# Designing an antibody Fv against a bacterial Aha1-like protein

The binder covers a surface made of a glycine- and proline-rich loop, the strands beside it and parts of nearby helices. This surface belongs to a bacterial Activator of Hsp90 ATPase homologue 1/2-like C-terminal domain-containing protein, and the binder is an antibody Fv.

Target sequence: MSERSAKHSTFVIERNYKHSPARVFAAWAGQAAKASWFPKAEEFDFRVGGREFNRGGPPGGPVYTFDACYQEIVQNTRIVYSYTLNMEDKRMSVSVTTVEFESVDGGTRLIYTEQGVFLDGLDTPEQREHGTKVMLDRLGEVLDAQ

Starting design: VH: EVQLVQSGPELKKPGASVKVSCKASGYLFFFDGINWVRQAPGQGLEWMGWIIILNHEKTYADDFKGRFVFSLDTSVSTAYLQISSLKAEDTAVYYCERANEDSNWGQGTLVTVSS VL: DIQVTQSPSSLSASVGDRVTITCITSTDISNKLNWYQQKPGKVPKLLISGASTLRPGVPSRFSGSGSGTDFTLTISSLQPEDVATYYCLQYYTNTLTFGQGTKVEIK

Here is the predicted structure of the unmutated complex.
Amino acid sequence: MSERSAKHSTFVIERNYKHSPARVFAAWAGQAAKASWFPKAEEFDFRVGGREFNRGGPPGGPVYTFDACYQEIVQNTRIVYSYTLNMEDKRMSVSVTTVEFESVDGGTRLIYTEQGVFLDGLDTPEQREHGTKVMLDRLGEVLDAQ
Amino acid sequence: EVQLVQSGPELKKPGASVKVSCKASGYLFFFDGINWVRQAPGQGLEWMGWIIILNHEKTYADDFKGRFVFSLDTSVSTAYLQISSLKAEDTAVYYCERANEDSNWGQGTLVTVSS
Amino acid sequence: DIQVTQSPSSLSASVGDRVTITCITSTDISNKLNWYQQKPGKVPKLLISGASTLRPGVPSRFSGSGSGTDFTLTISSLQPEDVATYYCLQYYTNTLTFGQGTKVEIK
């Protein structure tokens, strides 16, 4: 139902990449590199207090926006950002995401933790987690191709 | 680069059902949509509707409400068009198209409905 | 639903001719109109988005103009490889509408 509601969720995804933490981190830190596995940003300011903003959606359909603020960046180690996801003027969700890059034998263990609130049934945590897994698998494919 | 590869041609009798698949062999961003477009023999393009990757939201053109159902299986990057209670006038090529600024088209699937 | 009337339905022109195809919409759609080319036996291809934005890889002899209700696709110098059916598509609302198409042939 699309009545007023707030559903809270936390999910954790781990991925092992056969690439160094510096290499994996670089795929998050550069606009061009990130665009190969994540929607291309209209604004991309990778620093504490910096914004990452993009929008999309099919022509004639709703315009979706991703609006993030970087809260902490520890080189090759950790990124923390808050973000909102809107459909038109409606807030779908608000999240805090932590990405950790751990050096392991043969590469990097990436730990993606997202805590969020999902508003008014406009999306579900289950769909968000699934979409995030697909996105992180795509990151692995991009890293392997280079 | 995204490629959309559709399932092969179908020959069906009236009253049957068909399910056309449209597999992306690249990456579909979650803001993308999949349009479905019909082209009957010798006719122009007809927009049937679309489905959004992010939340599976569907929109159907008025003439396609009812017997036509869009779906997604994002785990295999595949969109589906199911047509039930097939009629002779459903004979057409059915295209899927990635609904974003770049516009990538599948090769089309001919569905032929005849007795 | 927004009506889209495309004209002419067909035309025949010589190599080098300037070709003009129009789409008229029943309501103001701002610049929310795309142009597609479908060559014989091929899938459609987006030529112009947003009424006037030429897509990468499309020859510069193609151009689009207009806003509101009147839109034009122009081929400044028709080439043999431009033989195709051309379609406009309005996307102002969530119910998209193709024009009927314009078949372009060489004399």
């Amino acid at each position: 139902m699309s009545e007023r509601s707030a559903k809270h969720s936390t999910f954790v995804i781990e991925r092992n990449y056969k690439h160094s933490p510096a290499r994996v981190f670089a795929a998050w830190a550069g606009q061009a590199a990130k665009a190969s596995w994540f929607p291309k940003a209209e604004e991309f300011d990778f620093r504490v207090g910096g914004r990452e903003f993009n929008r999309g959606g099919p022509p004639g359909g709703p315009v979706y926006t991703f609006d993030a603020c970087y809260q902490e960046i520890v080189q090759n180690t950790r990124i923390v950002y808050s973000y909102t996801l809107n459909m038109e003027d409606k807030r779908m969700s608000v999240s805090v995401t932590t990405v950790e890059f751990e050096s392991v034998d043969g590469g990097t263990r990436l730990i993606y933790t997202e805590q969020g609130v999902f508003l008014d049934g406009l999306d579900t945590p289950e769909q968000r987690e699934h979409g995030t897994k697909v996105m992180l698998d795509r990151l692995g494919e991009v890293l392997d191709a280079q | 680069e995204v490629q959309l590869v559709q399932s092969g041609p179908e020959l069906k009798k009236p009253g049957a059902s068909v399910k056309v698949s449209c597999k992306a062999s690249g990456y579909l961003f979650f803001f993308d949509g999949i349009n479905w477009v019909r082209q009957a023999p010798g006719q122009g393009l007809e927009w049937m509707g679309w489905i959004i990757i992010l939340n599976h939201e569907k929109t159907y053109a008025d003439d396609f409400k009812g017997r036509f159902v869009f779906s997604l299986d994002t785990s295999v990057s595949t969109a589906y068009l199911q047509i039930s209670s097939l009629k002779a006038e459903d004979t057409a090529v059915y295209y899927c198209e990635r609904a974003n600024e770049d516009s990538n088209w599948g090769q089309g699937t001919l569905v032929t409905v005849s007795s | 639903d927004i009506q889209v009337t495309q004209s002419p339905s067909s035309l025949s022109a010589s190599v080098g001719d300037r070709v003009t195809i129009t789409c008229i919409t029943s309501t103001d759609i701002s610049n929310k109109l795309n142009w597609y080319q479908q060559k014989p036996g091929k899938v459609p291809k987006l030529l112009i988005s947003g009424a006037s934005t030429l897509r990468p890889g499309v020859p510069s002899r193609f151009s689009g103009s207009g806003s509101g209700t009147d839109f034009t696709l122009t081929i400044s110098s028709l080439q043999p490889e431009d033989v195709a059916t051309y379609y406009c598509l309005q996307y102002y609302t969530n119910t998209l509408t193709f024009g009927q198409g314009t078949k372009v042939e060489i004399k």

All structures and binding outcomes here come from computation, not experiment. Binder residues are marked VH or VL and numbered sequentially along each chain, without an antibody numbering scheme. Each round makes a substitution in the parent, the best design so far, and is judged against it.

## Round 1: VH N100D

What happens when an asparagine in CDR-H3 becomes aspartate?

Result: VH N100D scores about level with the parent and is not kept. Both side chains only graze target P59, so the added negative charge probably has little to act on.

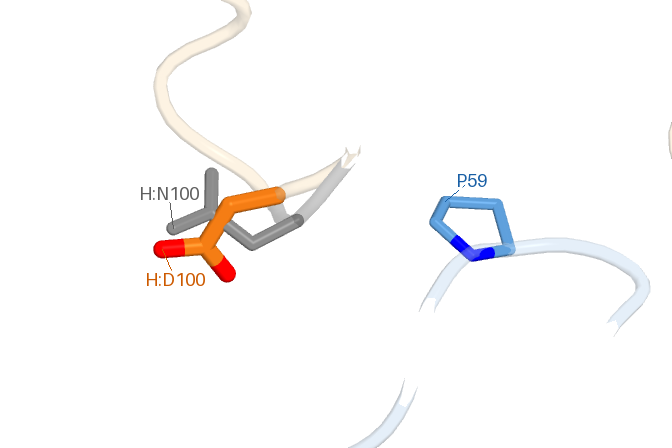
VH N100D beside target P59, with the old side chain gray, the new one orange and the target blue. These views use one predicted model apiece and draw its polar contacts as dashes; the discussion ignores those that don't recur across predictions.

## Round 2: VL N94F

How does phenylalanine compare with asparagine in CDR-L3?

Result: VL N94F scores far above the parent and takes its place. The asparagine made a backbone-to-backbone hydrogen bond with target G60, whereas phenylalanine lies against target G61, P62 and E88. A flat ring plausibly suits the exposed backbone of glycine and the ring of proline. Elsewhere, VH N55 gains contact with target Y64, and VH E57 trades its hydrogen bond to that tyrosine for contact with target M87.

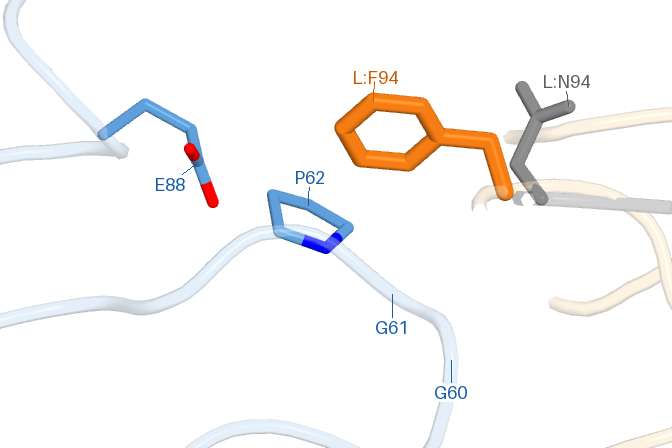
VL N94F with target G60, G61, P62 and E88.

## Round 3: VH N55I

What does isoleucine do in place of this CDR-H2 asparagine?

Result: By the model, VH N55I is less likely to bind, so the parent stays. Asparagine hydrogen-bonds to target Y64 and the backbone of target L122, while resting against target Y64, M92 and D123. Isoleucine retains only the D123 contact, alongside a backbone hydrogen bond to target Q127. Losing the amide's bonds is a likely cause.

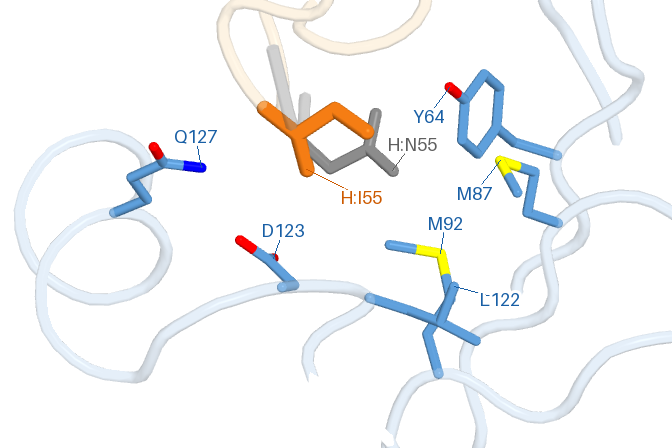
VH N55I with target Y64, M92, L122, D123 and Q127.

## Round 4: VH I52V

What follows from shortening a CDR-H2 isoleucine by one carbon?

Result: VH I52V scores above the parent and is carried forward. Both residues sit against target P58 and Y64, and VH F29 picks up contact with target W37. Valine may fit more comfortably, though its own contacts do not explain the gain.

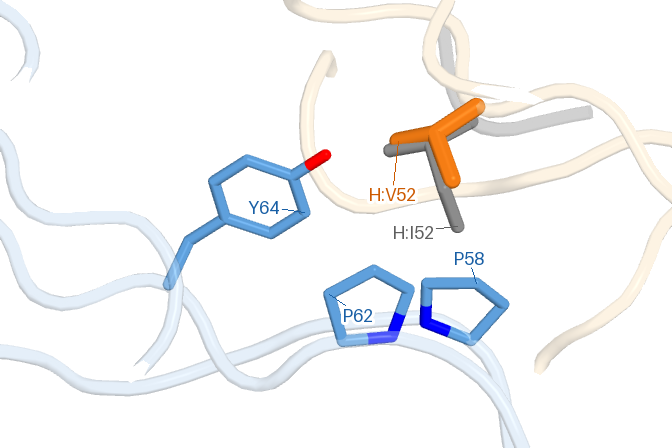
VH I52V with target P58, P62 and Y64.

## Round 5: VH L54F

How does the design fare with an aromatic ring replacing this CDR-H2 leucine?

Result: VH L54F scores far below the parent and is dropped. Phenylalanine meets target Y64, L85 and M92 just as leucine does. Some contacts appear elsewhere, but VH N55 loses its hydrogen bond to the backbone of target L122. The patch may need leucine's size and shape as well as its nonpolar character.

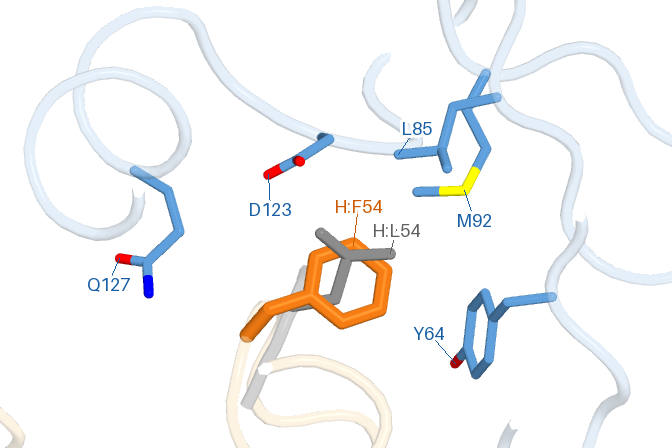
VH L54F with target Y64, L85 and M92.

## Round 6: VL L96E

What is the effect of turning a CDR-L3 leucine into glutamate?

Result: The model finds VL L96E about as likely to bind as the parent, which is retained. Leucine rests on target G60, while glutamate only brushes target P59. VL F94 gains a backbone hydrogen bond with target G60, which may offset the lost packing.

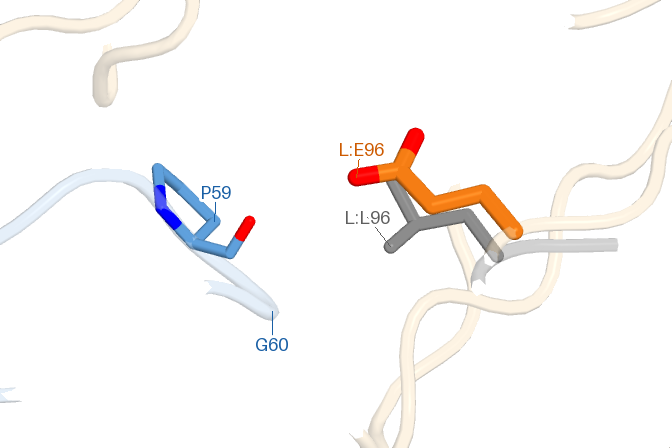
VL L96E with target P59 and G60.

## Round 7: VH L54D

How does aspartate compare with leucine at VH 54?

Result: VH L54D is far less likely to bind, by the model, and leucine stays. The variant cannot be placed reliably on the target, so its contacts are unknown. A short, charged side chain is presumably a poor partner for the largely nonpolar target Y64, L85 and M92 that leucine covers.

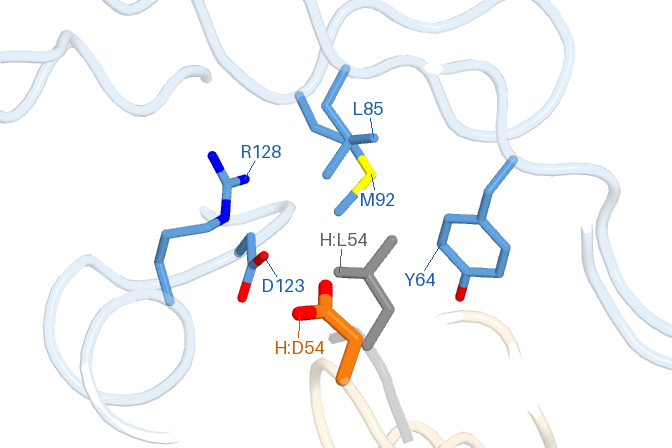
VH L54D with target Y64, L85, M92, D123 and R128.

## Round 8: VL F94H

What happens when histidine replaces the phenylalanine at VL 94?

Result: VL F94H scores on a par with the parent, so phenylalanine remains. Histidine keeps contact with target G61 and hydrogen-bonds to the backbone of target G60, but gives up target P62 and E88. VL Y91 also loses contact with target G60. Either ring seems to serve, with polar bonding perhaps making up for reduced packing.

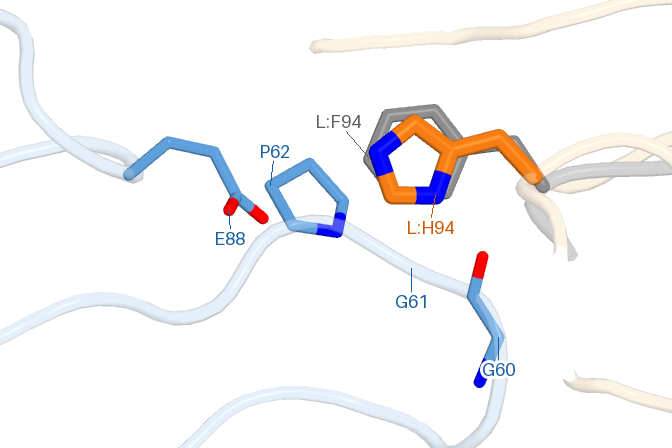
VL F94H with target G60, G61, P62 and E88.

## Round 9: VL Y91F

What does removing the hydroxyl from this CDR-L3 tyrosine do?

Result: With VL Y91F the score hardly moves, and the parent stands. Both rings lie against target P59 and G60, suggesting that the hydroxyl adds little. VH N55 loses its backbone hydrogen bond to target Q127 at no evident cost.

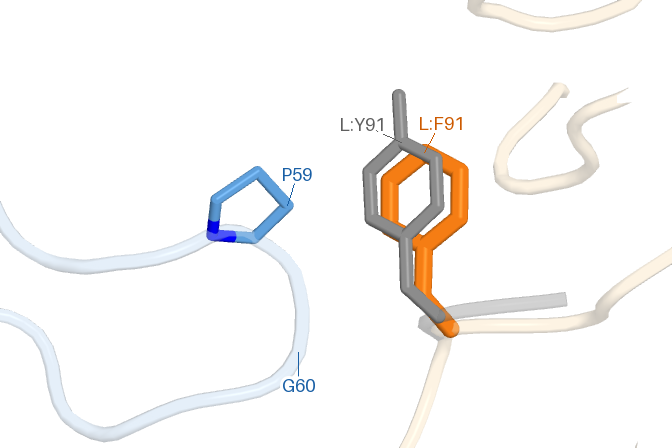
VL Y91F with target P59 and G60.

## Round 10: VH G33A

How does the design respond to a methyl group on this CDR-H1 glycine?

Result: VH G33A scores below the parent and is set aside. Glycine scarcely reaches target P58, whereas alanine presses against it. New hydrogen bonds form elsewhere with target H130 and G60, but VL L96 loses its packing against G60. The methyl may crowd the target loop or strain the binder's backbone, though the contacts leave the cause open.

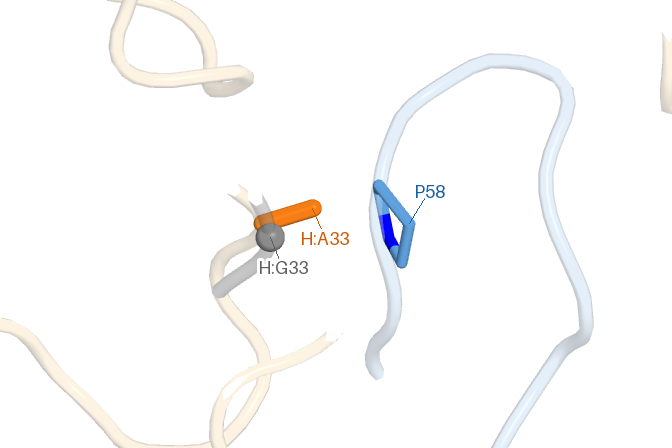
VH G33A with target P58.

## Round 11: VH N55K

What comes of putting lysine at VH 55?

Result: The model makes VH N55K far less likely to bind, and it is discarded. No dependable bound arrangement emerges. As with isoleucine, the probable problem is losing a compact amide that bonds to target Y64 and the backbone of target L122, and lysine adds length and charge besides.

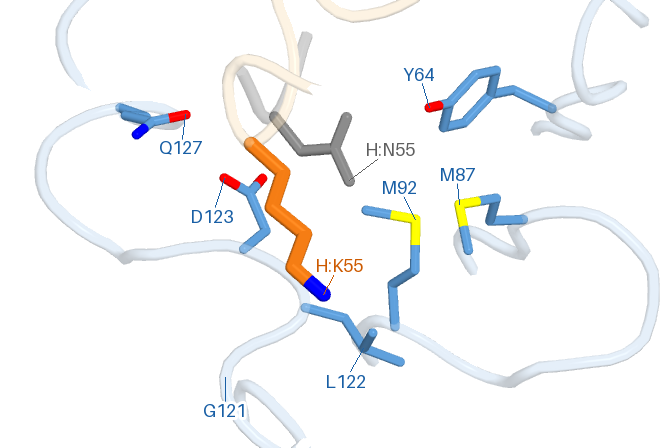
VH N55K with target Y64, M92, L122, D123 and Q127.

## Round 12: VH H56K

How does lysine fare in place of the neighboring histidine?

Result: VH H56K roughly ties with the parent and is not adopted. Lysine still touches target Q127 but lacks histidine's hydrogen bond to it, and VH N55 loses its backbone bond there too. Gains elsewhere may compensate: framework residues VH T74 and S75 bond to target H130, and VH A99 meets target P58.

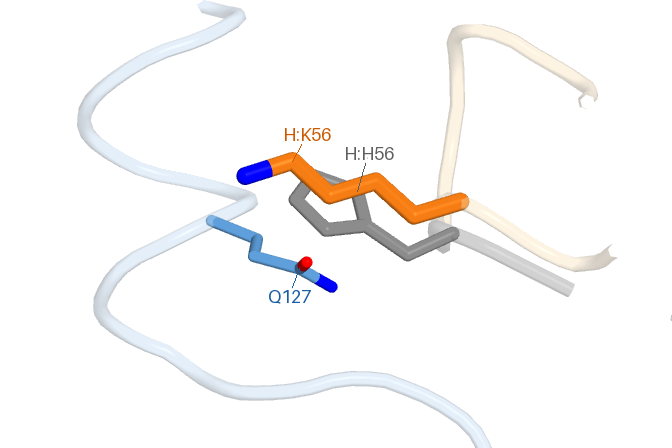
VH H56K with target Q127.

## Round 13: VH L54K

What does a positive charge do at VH 54?

Result: VH L54K scores far below the parent, which stays. Lysine touches target Y64 and L85 but loses target M92, and its charge lies near the likewise positive target R128. VH F29 and F30 also lose contact with target F38. Repulsion may contribute, but together the substitutions here suggest a need for a medium-sized, nonpolar side chain.

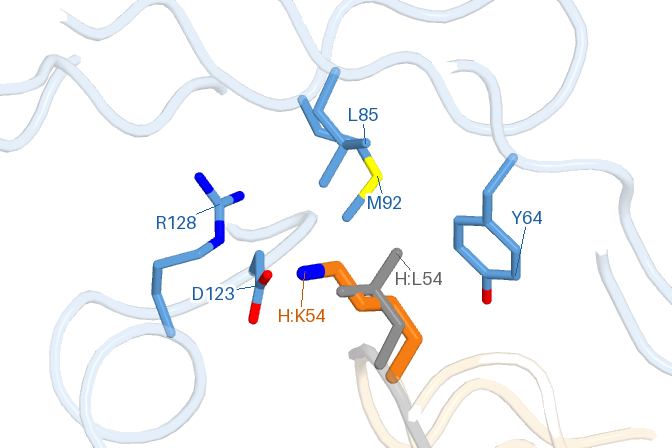
VH L54K with target Y64, L85, M92 and R128.

## Round 14: VL L96T

How does threonine compare with leucine at VL 96?

Result: Binding is less likely with VL L96T, by the model, so leucine is kept. Threonine gives up target G60 and finds no consistent partner, while VH F29 loses target W37. Glutamate also gave up the G60 contact without penalty, so that loss alone does not explain the drop.

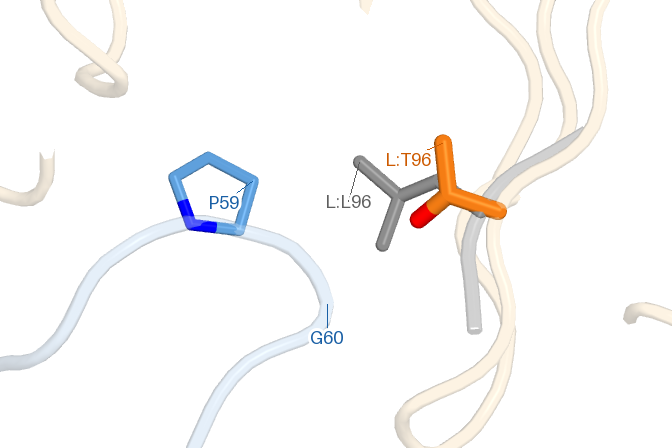
VL L96T with target P59 and G60.

## Round 15: VH F31Y

What does adding a hydroxyl to this CDR-H1 phenylalanine do?

Result: VH F31Y scores above the parent and replaces it. Tyrosine preserves the ring's contacts with target P39, R55, G56 and Y64, extends to target G57 and hydrogen-bonds to target N54. Adding a polar bond while keeping the ring's packing probably accounts for the gain, even though VH F29 loses target W37.

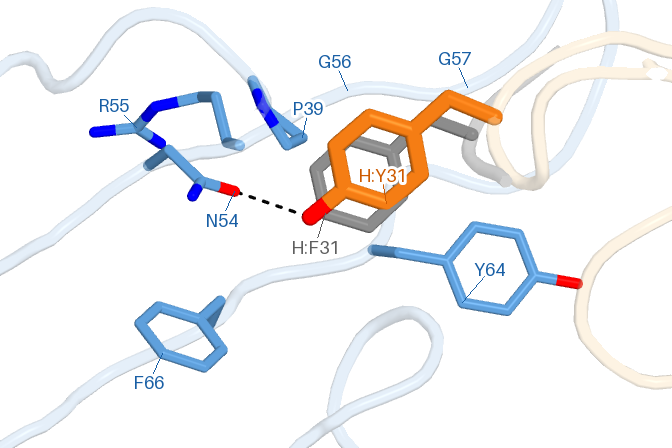
VH F31Y with target P39, N54, R55, G56, G57 and Y64.

## The best design

The best design carries VL N94F + VH I52V + VH F31Y. It scores far above the start, and its interface is predicted with confidence.

Final sequence: VH: EVQLVQSGPELKKPGASVKVSCKASGYLFFYDGINWVRQAPGQGLEWMGWIVILNHEKTYADDFKGRFVFSLDTSVSTAYLQISSLKAEDTAVYYCERANEDSNWGQGTLVTVSS VL: DIQVTQSPSSLSASVGDRVTITCITSTDISNKLNWYQQKPGKVPKLLISGASTLRPGVPSRFSGSGSGTDFTLTISSLQPEDVATYYCLQYYTFTLTFGQGTKVEIK

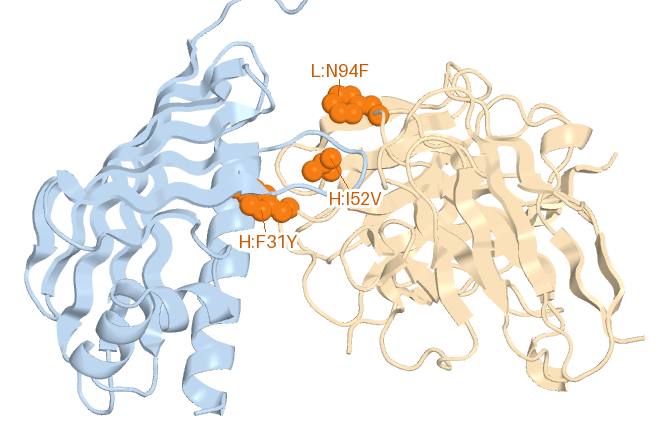
The final complex, with the target pale blue, the binder pale orange and the side chains of VL N94F + VH I52V + VH F31Y as orange spheres.

## What this target wants from a binder

The predictions favor a closely fitted CDR-H2 around target Y64: valine over isoleucine at VH 52, leucine at VH 54 for the nonpolar patch, and asparagine at VH 55 for its hydrogen bonds.

They also favor rings along the target stretch from R55 to P62. Tyrosine suits VH 31, where it can bond to target N54. Phenylalanine or histidine suits VL 94, and either tyrosine or phenylalanine serves at VL 91. Charge is tolerated, without benefit, in VH N100D, VH H56K and VL L96E.

The choices to avoid, by the model, are above all phenylalanine, aspartate or lysine at VH 54 and lysine at VH 55, followed by isoleucine at VH 55, alanine in place of glycine at VH 33 and threonine at VL 96.